Side-chain substitutions in a nanobody against a Bacillales peptidase A2 domain

A glutamate sits near the C-terminus of the target, a peptidase A2 domain-containing protein from Bacillales. As a strand residue, it can offer a partner both backbone hydrogen bonds and a negative charge, on a surface that also carries leucine, isoleucine and phenylalanine side chains.

Target sequence: MATYTELAAIPGSIQNDAFYFNLDVNGRTVSNMILDTGAFELTFNAQVAQSLGLPNLGAIQIGGVGGTASAYRSECNLVIGGQAFGNVPCIVDPSFSDAGLFGLRFFVDNQLSLALDTVNQQLLILGAETAG

Starting nanobody (VHH) sequence: QVQLVESGGGLVQAGGSLRLSCAASRRLSSSFTVAWFRQAPGKEREFVAKILLIFNLPTYGDSVKGRFTISRDNAEYLVYLQMDSLKPEDTAVYYCAARDRIQLSSSPDKFDYWGQGTQVTVSS

The two are predicted to dock like this:
Amino acid sequence: MATYTELAAIPGSIQNDAFYFNLDVNGRTVSNMILDTGAFELTFNAQVAQSLGLPNLGAIQIGGVGGTASAYRSECNLVIGGQAFGNVPCIVDPSFSDAGLFGLRFFVDNQLSLALDTVNQQLLILGAETAG
Amino acid sequence: QVQLVESGGGLVQAGGSLRLSCAASRRLSSSFTVAWFRQAPGKEREFVAKILLIFNLPTYGDSVKGRFTISRDNAEYLVYLQMDSLKPEDTAVYYCAARDRIQLSSSPDKFDYWGQGTQVTVSS
Repeated sequence: MATYTELAAIPGSIQNDAFYFNLDVNGRTVSNMILDTGAFELTFNAQVAQSLGLPNLGAIQIGGVGGTASAYRSECNLVIGGQAFGNVPCIVDPSFSDAGLFGLRFFVDNQLSLALDTVNQQLLILGAETAG
Repeated sequence: QVQLVESGGGLVQAGGSLRLSCAASRRLSSSFTVAWFRQAPGKEREFVAKILLIFNLPTYGDSVKGRFTISRDNAEYLVYLQMDSLKPEDTAVYYCAARDRIQLSSSPDKFDYWGQGTQVTVSS
């Protein structure tokens, strides 16, 4: 049986049927990131990517609801829960109209669980362990 | 696979301080939990401290709270145990242990990787 422990909580708001929050990227605050558990990669639109100085590390093909777009790989530094995470892979998708998506990569790479607390409007970052 | 090597043990007077290091053979990603255990002669292995490398969250055994501090280095190869206000009761072999996942339990059997141990002796 797993026990879940809250390791961090990220405040945000639920608007337009989605959870929006601020994310510190490359020393700047990116407002209106959307939590998207249907996506894997951290993704930014072109305007945000330009403001963050994100390098183009190679073109990629992205499939999604809006079809195929000319997108590229990049990487960035995040601060989440007061901790820095360097060299985080991300995607720049010029066809994306919102600021960006926060997908599952962060949780998978760090072996974390998540919960969306809609009552208190926060993203909970959880550790899951077998009780000893 | 990761190999762990403890260092920094030795003889110290009561009231003194000592810093143990646990060196990993590779970079310890944030998914790791690293712990210190100790074993005195004739006693069971005792939990001392652990740190979840995600968010650097420490937990301490009751007998060492307020005196010992666990931390990690910026290069992510070392975990330290700072031991202050040492008592003769702290005399033991200290072991570094690790698991490549969040580990909330303080039980030794939940840890996969172990060092060989370093002796700490606190004299009166």

All structures here are predicted, and each substitution's effect is inferred from a computed assessment of the interface rather than measured. Residues are numbered sequentially along each chain, not by an antibody scheme. Each variant is built on and compared with the template, the best design so far. The first template is the starting nanobody, which has no reliable placement on the target.

The first variant carries N56D in CDR2, exchanging an amide with no assignable contacts for a carboxylate of similar size. It scores below the template. Its placement is also uncertain, so no contact explains the result.

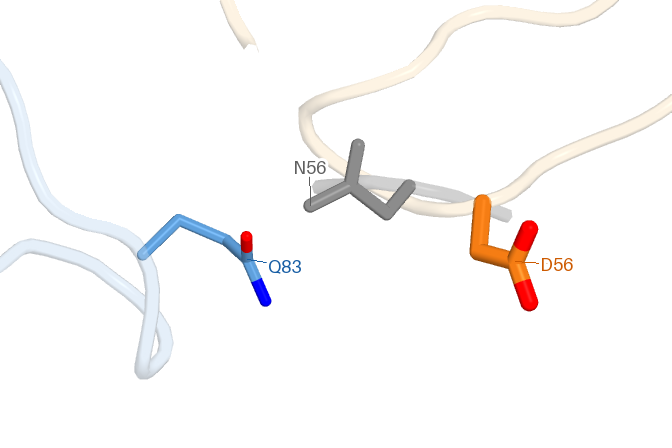
N56D is shown with target Gln83, with the old side chain in gray, the new one in orange and the target in blue. Dashes in these pictures mark polar contacts in a single prediction; the discussion ignores those that don't recur across predictions.

Next door, F55L replaces the aromatic ring of binder Phe55, whose partners are likewise undefined, with a smaller aliphatic group. The substitution is expected to reduce affinity. The nanobody still has no settled position, and lost hydrophobic surface is only a possible cause.

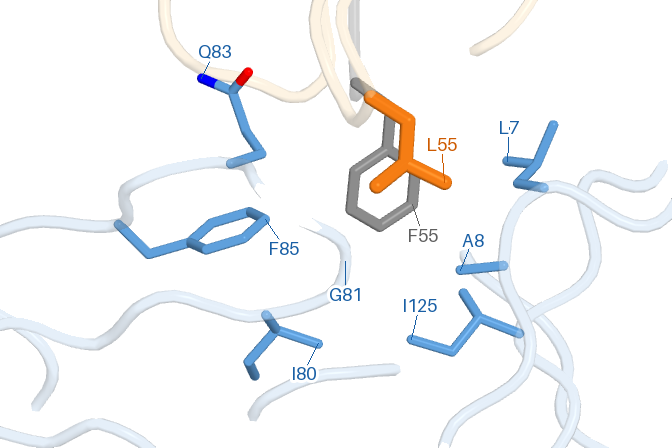
F55L is shown with target Leu7, Ala8, Ile80, Gly81, Gln83, Phe85 and Ile125.

S30G in CDR1 is then combined with L52E, I54K and F55L in CDR2, none of them at a position with established contacts. This variant underperforms in silico. It too lacks a dependable placement. Putting charges in place of two hydrophobic residues may be costly, but the substitutions cannot be judged separately here.

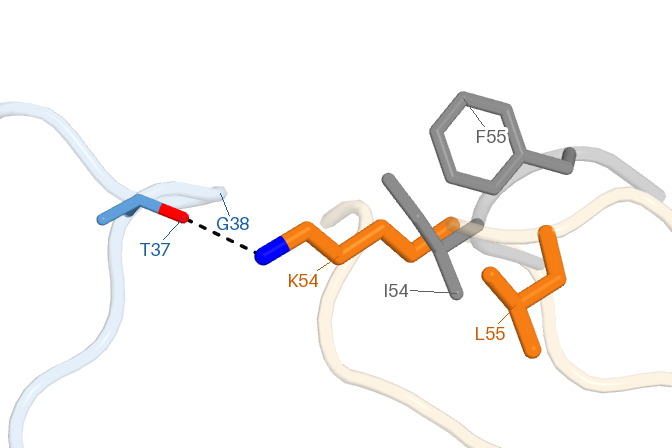
F55L and I54K are shown with target Thr37 and Gly38, with the old binder laid onto the new pose.

F55Y keeps the ring of the still unplaced binder Phe55 and adds a hydroxyl. By the score, it is inferior to the template. No trustworthy contacts emerge, although the leucine and tyrosine results together suggest a preference for a ring without a polar tip.

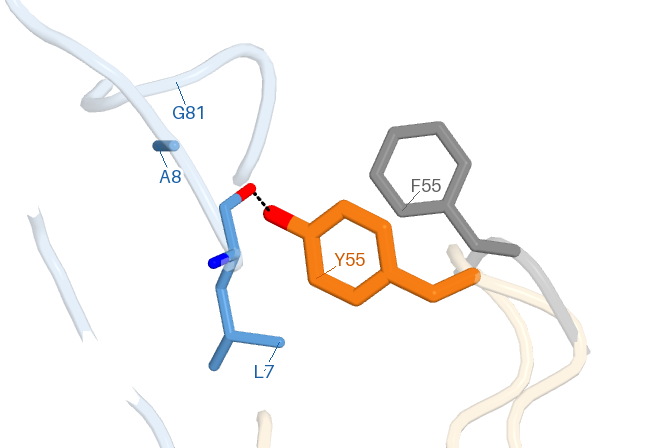
F55Y is shown with target Leu7, Ala8 and Gly81, with the old binder laid onto the new pose.

L57K puts a long, positively charged side chain in place of CDR2 Leu57, which has no defined partner. The variant outperforms the template in silico. The nanobody now takes a definite position, in which its Lys57 lies against target Leu7 and hydrogen bonds to that residue's backbone. Lysine probably suits this strand because it offers both a hydrocarbon stem for packing and a hydrogen bond donor. L57K is carried forward.

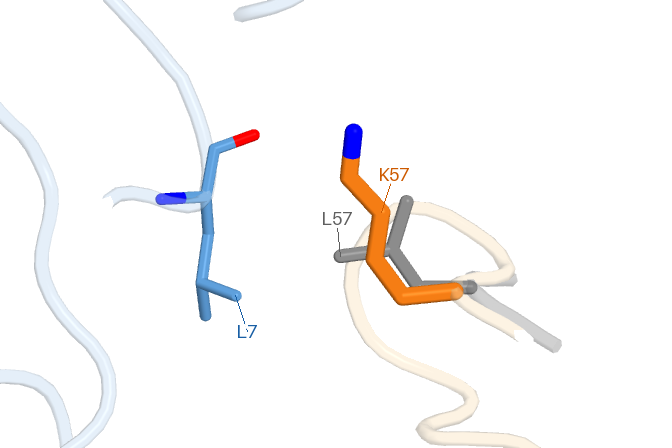
L57K is shown with target Leu7.

In the new template, CDR2 Leu52 only grazes target Leu7, and L52I moves its branch point closer to the backbone. Affinity is expected to fall. The placement becomes uncertain again, so there are no new contacts to read. Branching near the backbone may disturb the loop in this sequence context.

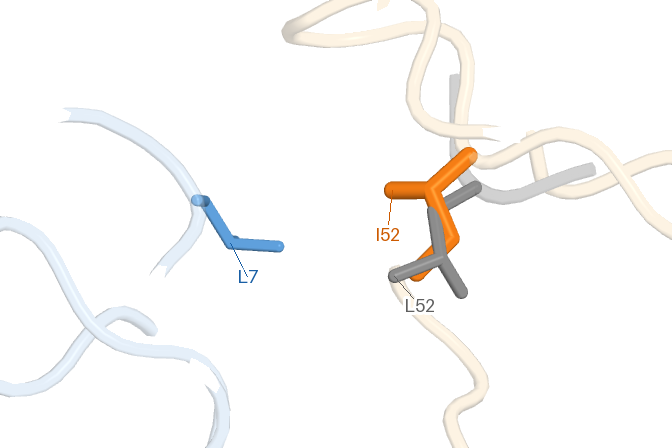
L52I is shown with target Leu7.

Another variant spans all three loops with S31G, F55L, R101Q and I102V. Binder Ser31 and Arg101 brush target Gln111, Arg101 also reaches target Thr130, and binder Ile102 rests on target Leu112. Binder Phe55 nestles among target Leu7, Ala8, Ile80, Gly81, Gln83, Phe85 and Ile125, with a backbone hydrogen bond to Gln83. The combination scores below the template and cannot be placed reliably. Removing the ring from this largely hydrophobic patch is a plausible cause, though the other substitutions may contribute.

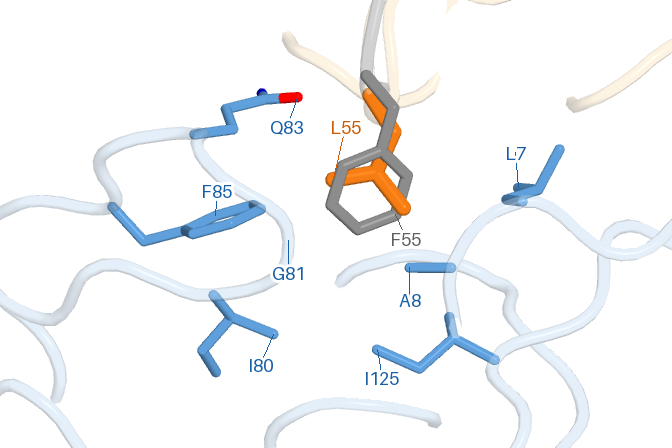
F55L is shown among target Leu7, Ala8, Ile80, Gly81, Gln83, Phe85 and Ile125.

Q103I makes a polar CDR3 residue hydrophobic, at a position where glutamine has only marginal contact with target Glu129, the glutamate near the C-terminus. It is expected to enhance affinity. Ile103 itself is no more engaged than before, but its neighbours change. Binder Leu104 gains packing on target Thr3 and a backbone hydrogen bond to Glu129, and binder Ser105 gains a hydrogen bond to the same glutamate, while binder Ile102 leaves target Leu112. The benefit therefore seems indirect, perhaps through a loop shape that fits the target's strands better. Q103I joins L57K in the template.

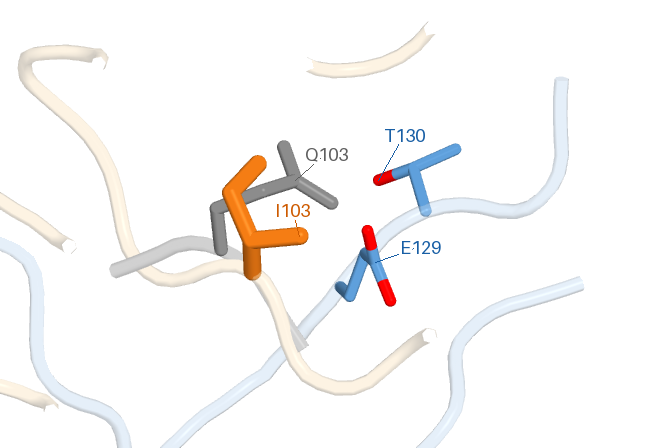
Q103I is shown with target Glu129 and Thr130.

L104V shortens a CDR3 side chain that lies across target Thr3, Tyr4, Thr5, Ala128 and Glu129, at a position with a backbone hydrogen bond to Glu129. The variant scores far below the template. Val104 keeps that bond and still meets Thr3, Thr5 and Glu129, but loses Tyr4 and Ala128. With the rest of the loop unchanged, valine apparently cannot cover the surface that leucine does.

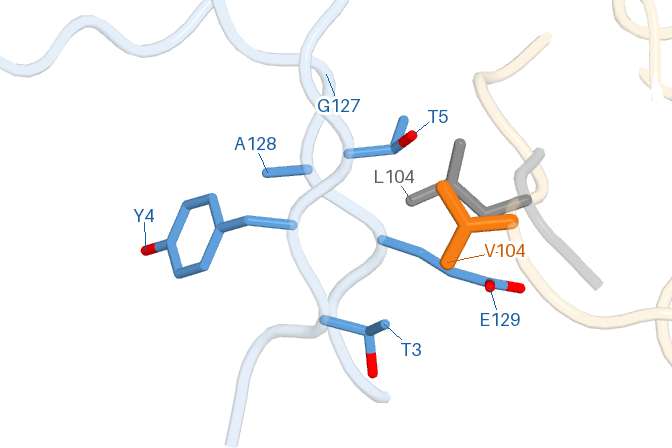
L104V is shown with target Thr3, Tyr4, Thr5, Gly127, Ala128 and Glu129.

Binder Ser105 hydrogen bonds to target Glu129 through both backbone and side chain, and S105V replaces it with a branched, nonpolar residue. This variant underperforms in silico. Val105 merely leans on the glutamate, both bonds are gone, and binder Leu104 loses its packing on target Thr3. In this loop, the new nonpolar contact seems too little to repay those losses.

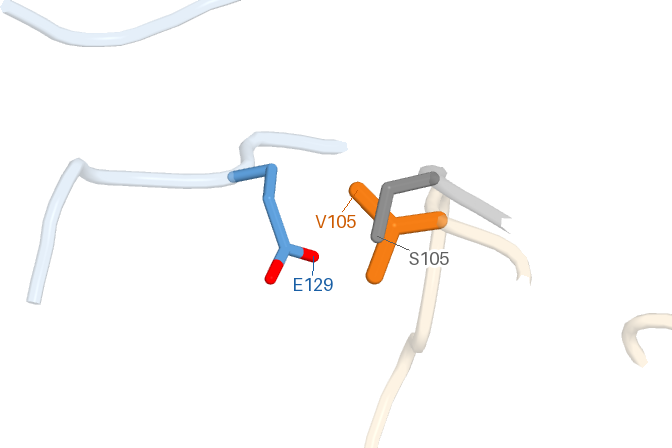
S105V is shown with target Glu129.

I102L swaps one isomer for another in CDR3, where Ile102 now sits against target Gly127. The result is inferior by the score. Leu102 still meets Gly127, but binder Leu104 again loses target Thr3. Glycine has no side chain, so a residue packing there lies close to the target's backbone, and a small difference in shape may shift the loop further along.

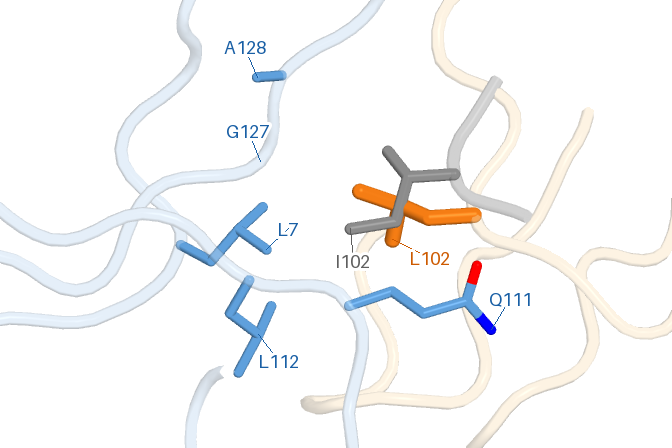
I102L is shown with target Leu7, Gln111, Leu112, Gly127 and Ala128.

S30G, F55Y, I103V and S105Y come together in the next variant. In the template, binder Ser30 hydrogen bonds to target Asn110 and binder Phe55 occupies the hydrophobic patch, while binder Ile103 skims target Glu129 and Ser105 bonds to it. The set is expected to reduce affinity greatly. No reliable placement remains. Bulky tyrosines might crowd both the patch and the glutamate, but no single substitution can be blamed.

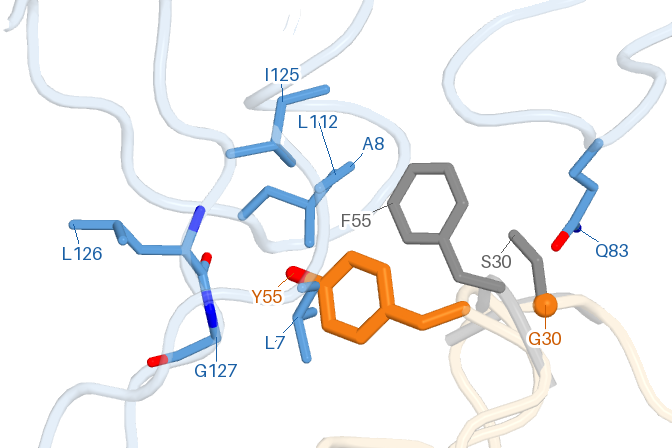
F55Y and S30G are laid onto the template's pose, with target Leu7, Ala8, Gln83, Leu112, Ile125, Leu126 and Gly127.

A different set comprises I54T, F55I, K57R and D100R. Binder Ile54 contacts target Phe85 and Leu112 beside the binder's Phe55 ring, binder Lys57 holds target Leu7, and binder Asp100 lightly touches target Gln111. This variant underperforms by a wide margin in silico. Its position on the target is unresolved. A reasonable inference is that CDR2 cannot absorb a more polar residue, a lost ring and a reshaped cation all at once, although the charge reversal in CDR3 may also matter.

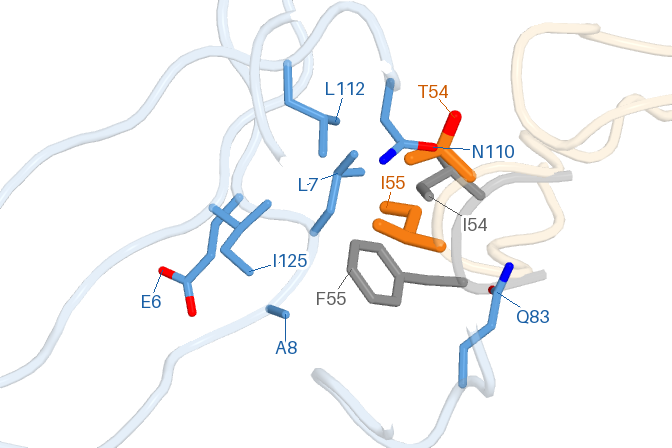
F55I and I54T are laid onto the template's pose, with target Glu6, Leu7, Ala8, Gln83, Asn110, Leu112 and Ile125.

I54V, F55L, R101Y and S105T alter the CDR2 pair that shares target Phe85, the arginine at the fringe of target Gln111 and the serine bonded to target Glu129. By the score, the variant is far inferior. It has no dependable placement from which to read contacts. Apart from R101Y the substitutions look conservative, but trimming two adjacent hydrophobic residues may leave the patch underfilled.

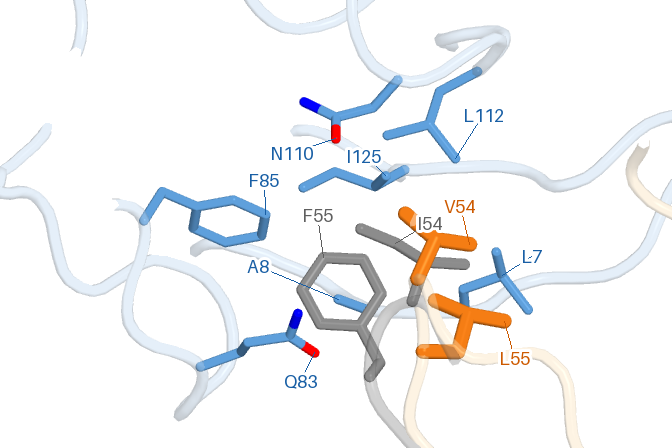
F55L and I54V are laid onto the template's pose, with target Leu7, Ala8, Gln83, Phe85, Asn110, Leu112 and Ile125.

L52I, L104V, S105V and S106P are combined next. Binder Leu52 grazes target Leu7, binder Leu104 spans target Thr3 to Thr5, Ala128 and Glu129, binder Ser105 bonds to that glutamate, and binder Ser106 has no steady partner. The variant scores above the template, even though three of its substitutions scored below their templates when tried alone.

Binder Ile52 now packs against target Leu7. Binder Val104 loses target Ala128 but retains Tyr4, which it missed as a single substitution, and both valines make backbone hydrogen bonds to target Glu129. Binder Lys110 gains packing and a salt bridge with that glutamate. Binder Lys57 moves its hydrogen bond from the backbone of target Leu7 to that of Glu6, and binder Ser30 loses its bond to target Asn110. Pro106 makes no steady contact, but proline restricts the backbone and may hold CDR3 in a shape that suits the valines. No variant isolates it, so the credit belongs to the group, and all four substitutions are carried forward.

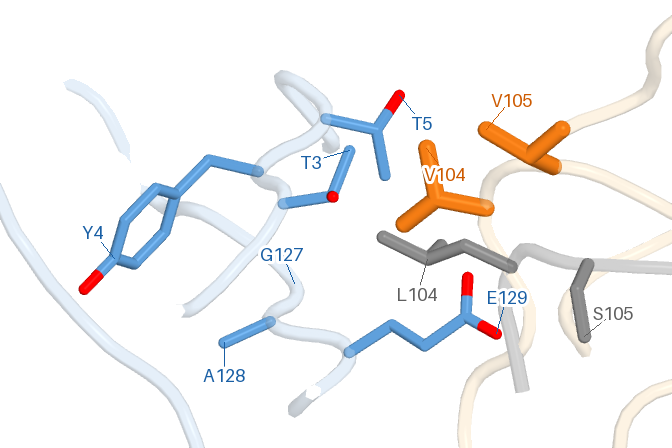
L104V and S105V are shown with target Thr3, Tyr4, Thr5, Gly127, Ala128 and Glu129.

I102R introduces a long, charged side chain where binder Ile102 lies against target Gly127. A large reduction in affinity is expected. The nanobody no longer has a well-defined position. Together with the leucine result, this suggests that the spot favors the compact, nonpolar shape of isoleucine.

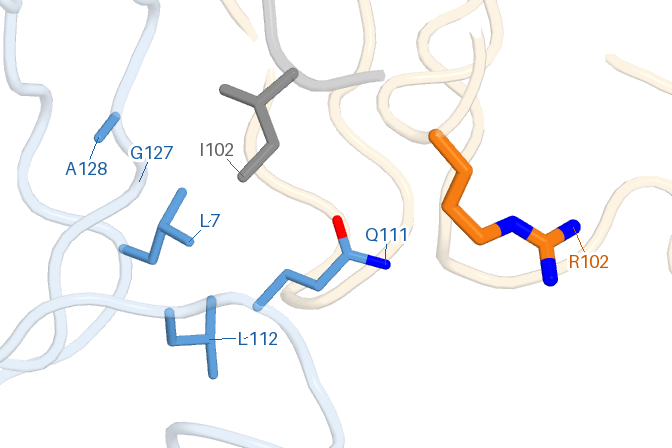
I102R is laid onto the template's pose, with target Leu7, Gln111, Leu112, Gly127 and Ala128.

The best design overall carries L52I, L57K, Q103I, L104V, S105V and S106P. It scores far above the starting nanobody, and its interface is predicted with moderate confidence.

Final sequence: QVQLVESGGGLVQAGGSLRLSCAASRRLSSSFTVAWFRQAPGKEREFVAKIILIFNKPTYGDSVKGRFTISRDNAEYLVYLQMDSLKPEDTAVYYCAARDRIIVVPSPDKFDYWGQGTQVTVSS

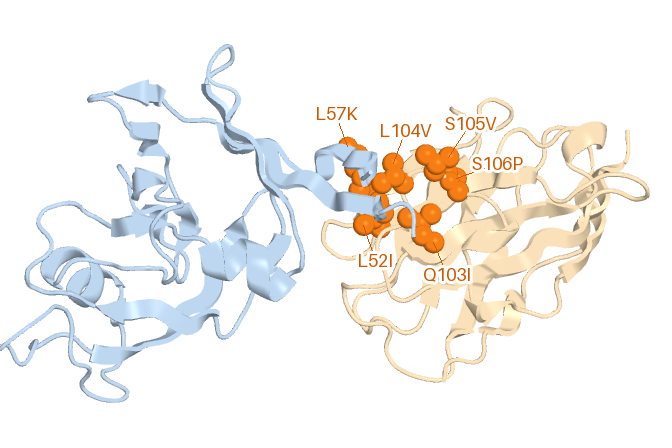
The final complex is shown with the target in pale blue, the binder in pale orange and the side chains that differ from the start as orange spheres.

Against this target, the predictions favor a binder that covers the hydrophobic patch with CDR2 and engages the terminal strands with CDR3. In CDR2, they favor phenylalanine at position 55, against target Leu7, Ala8, Gln83, Phe85 and Ile125. Aliphatic residues support it, with binder Ile52 on target Leu7 and binder Ile54 on target Phe85, Asn110 and Leu112, although position 54 is never varied alone. Lysine at binder position 57 adds packing on target Leu7 and a hydrogen bond to that strand's backbone.

In CDR3, the predictions favor isoleucine at 102 against target Gly127, isoleucine over glutamine at 103, and an aliphatic residue at 104 that reaches target Thr3, Tyr4 and Thr5. Target Glu129 is the polar anchor, held by the backbones of binder residues 104 and 105 and the charge of binder Lys110. The changes predicted to be worth avoiding are replacing binder Phe55, substituting leucine or arginine at 102, and giving up backbone bonds to the glutamate. Binder Ile52, Val104 and Val105 are favored as a set with Pro106 and disfavored one at a time.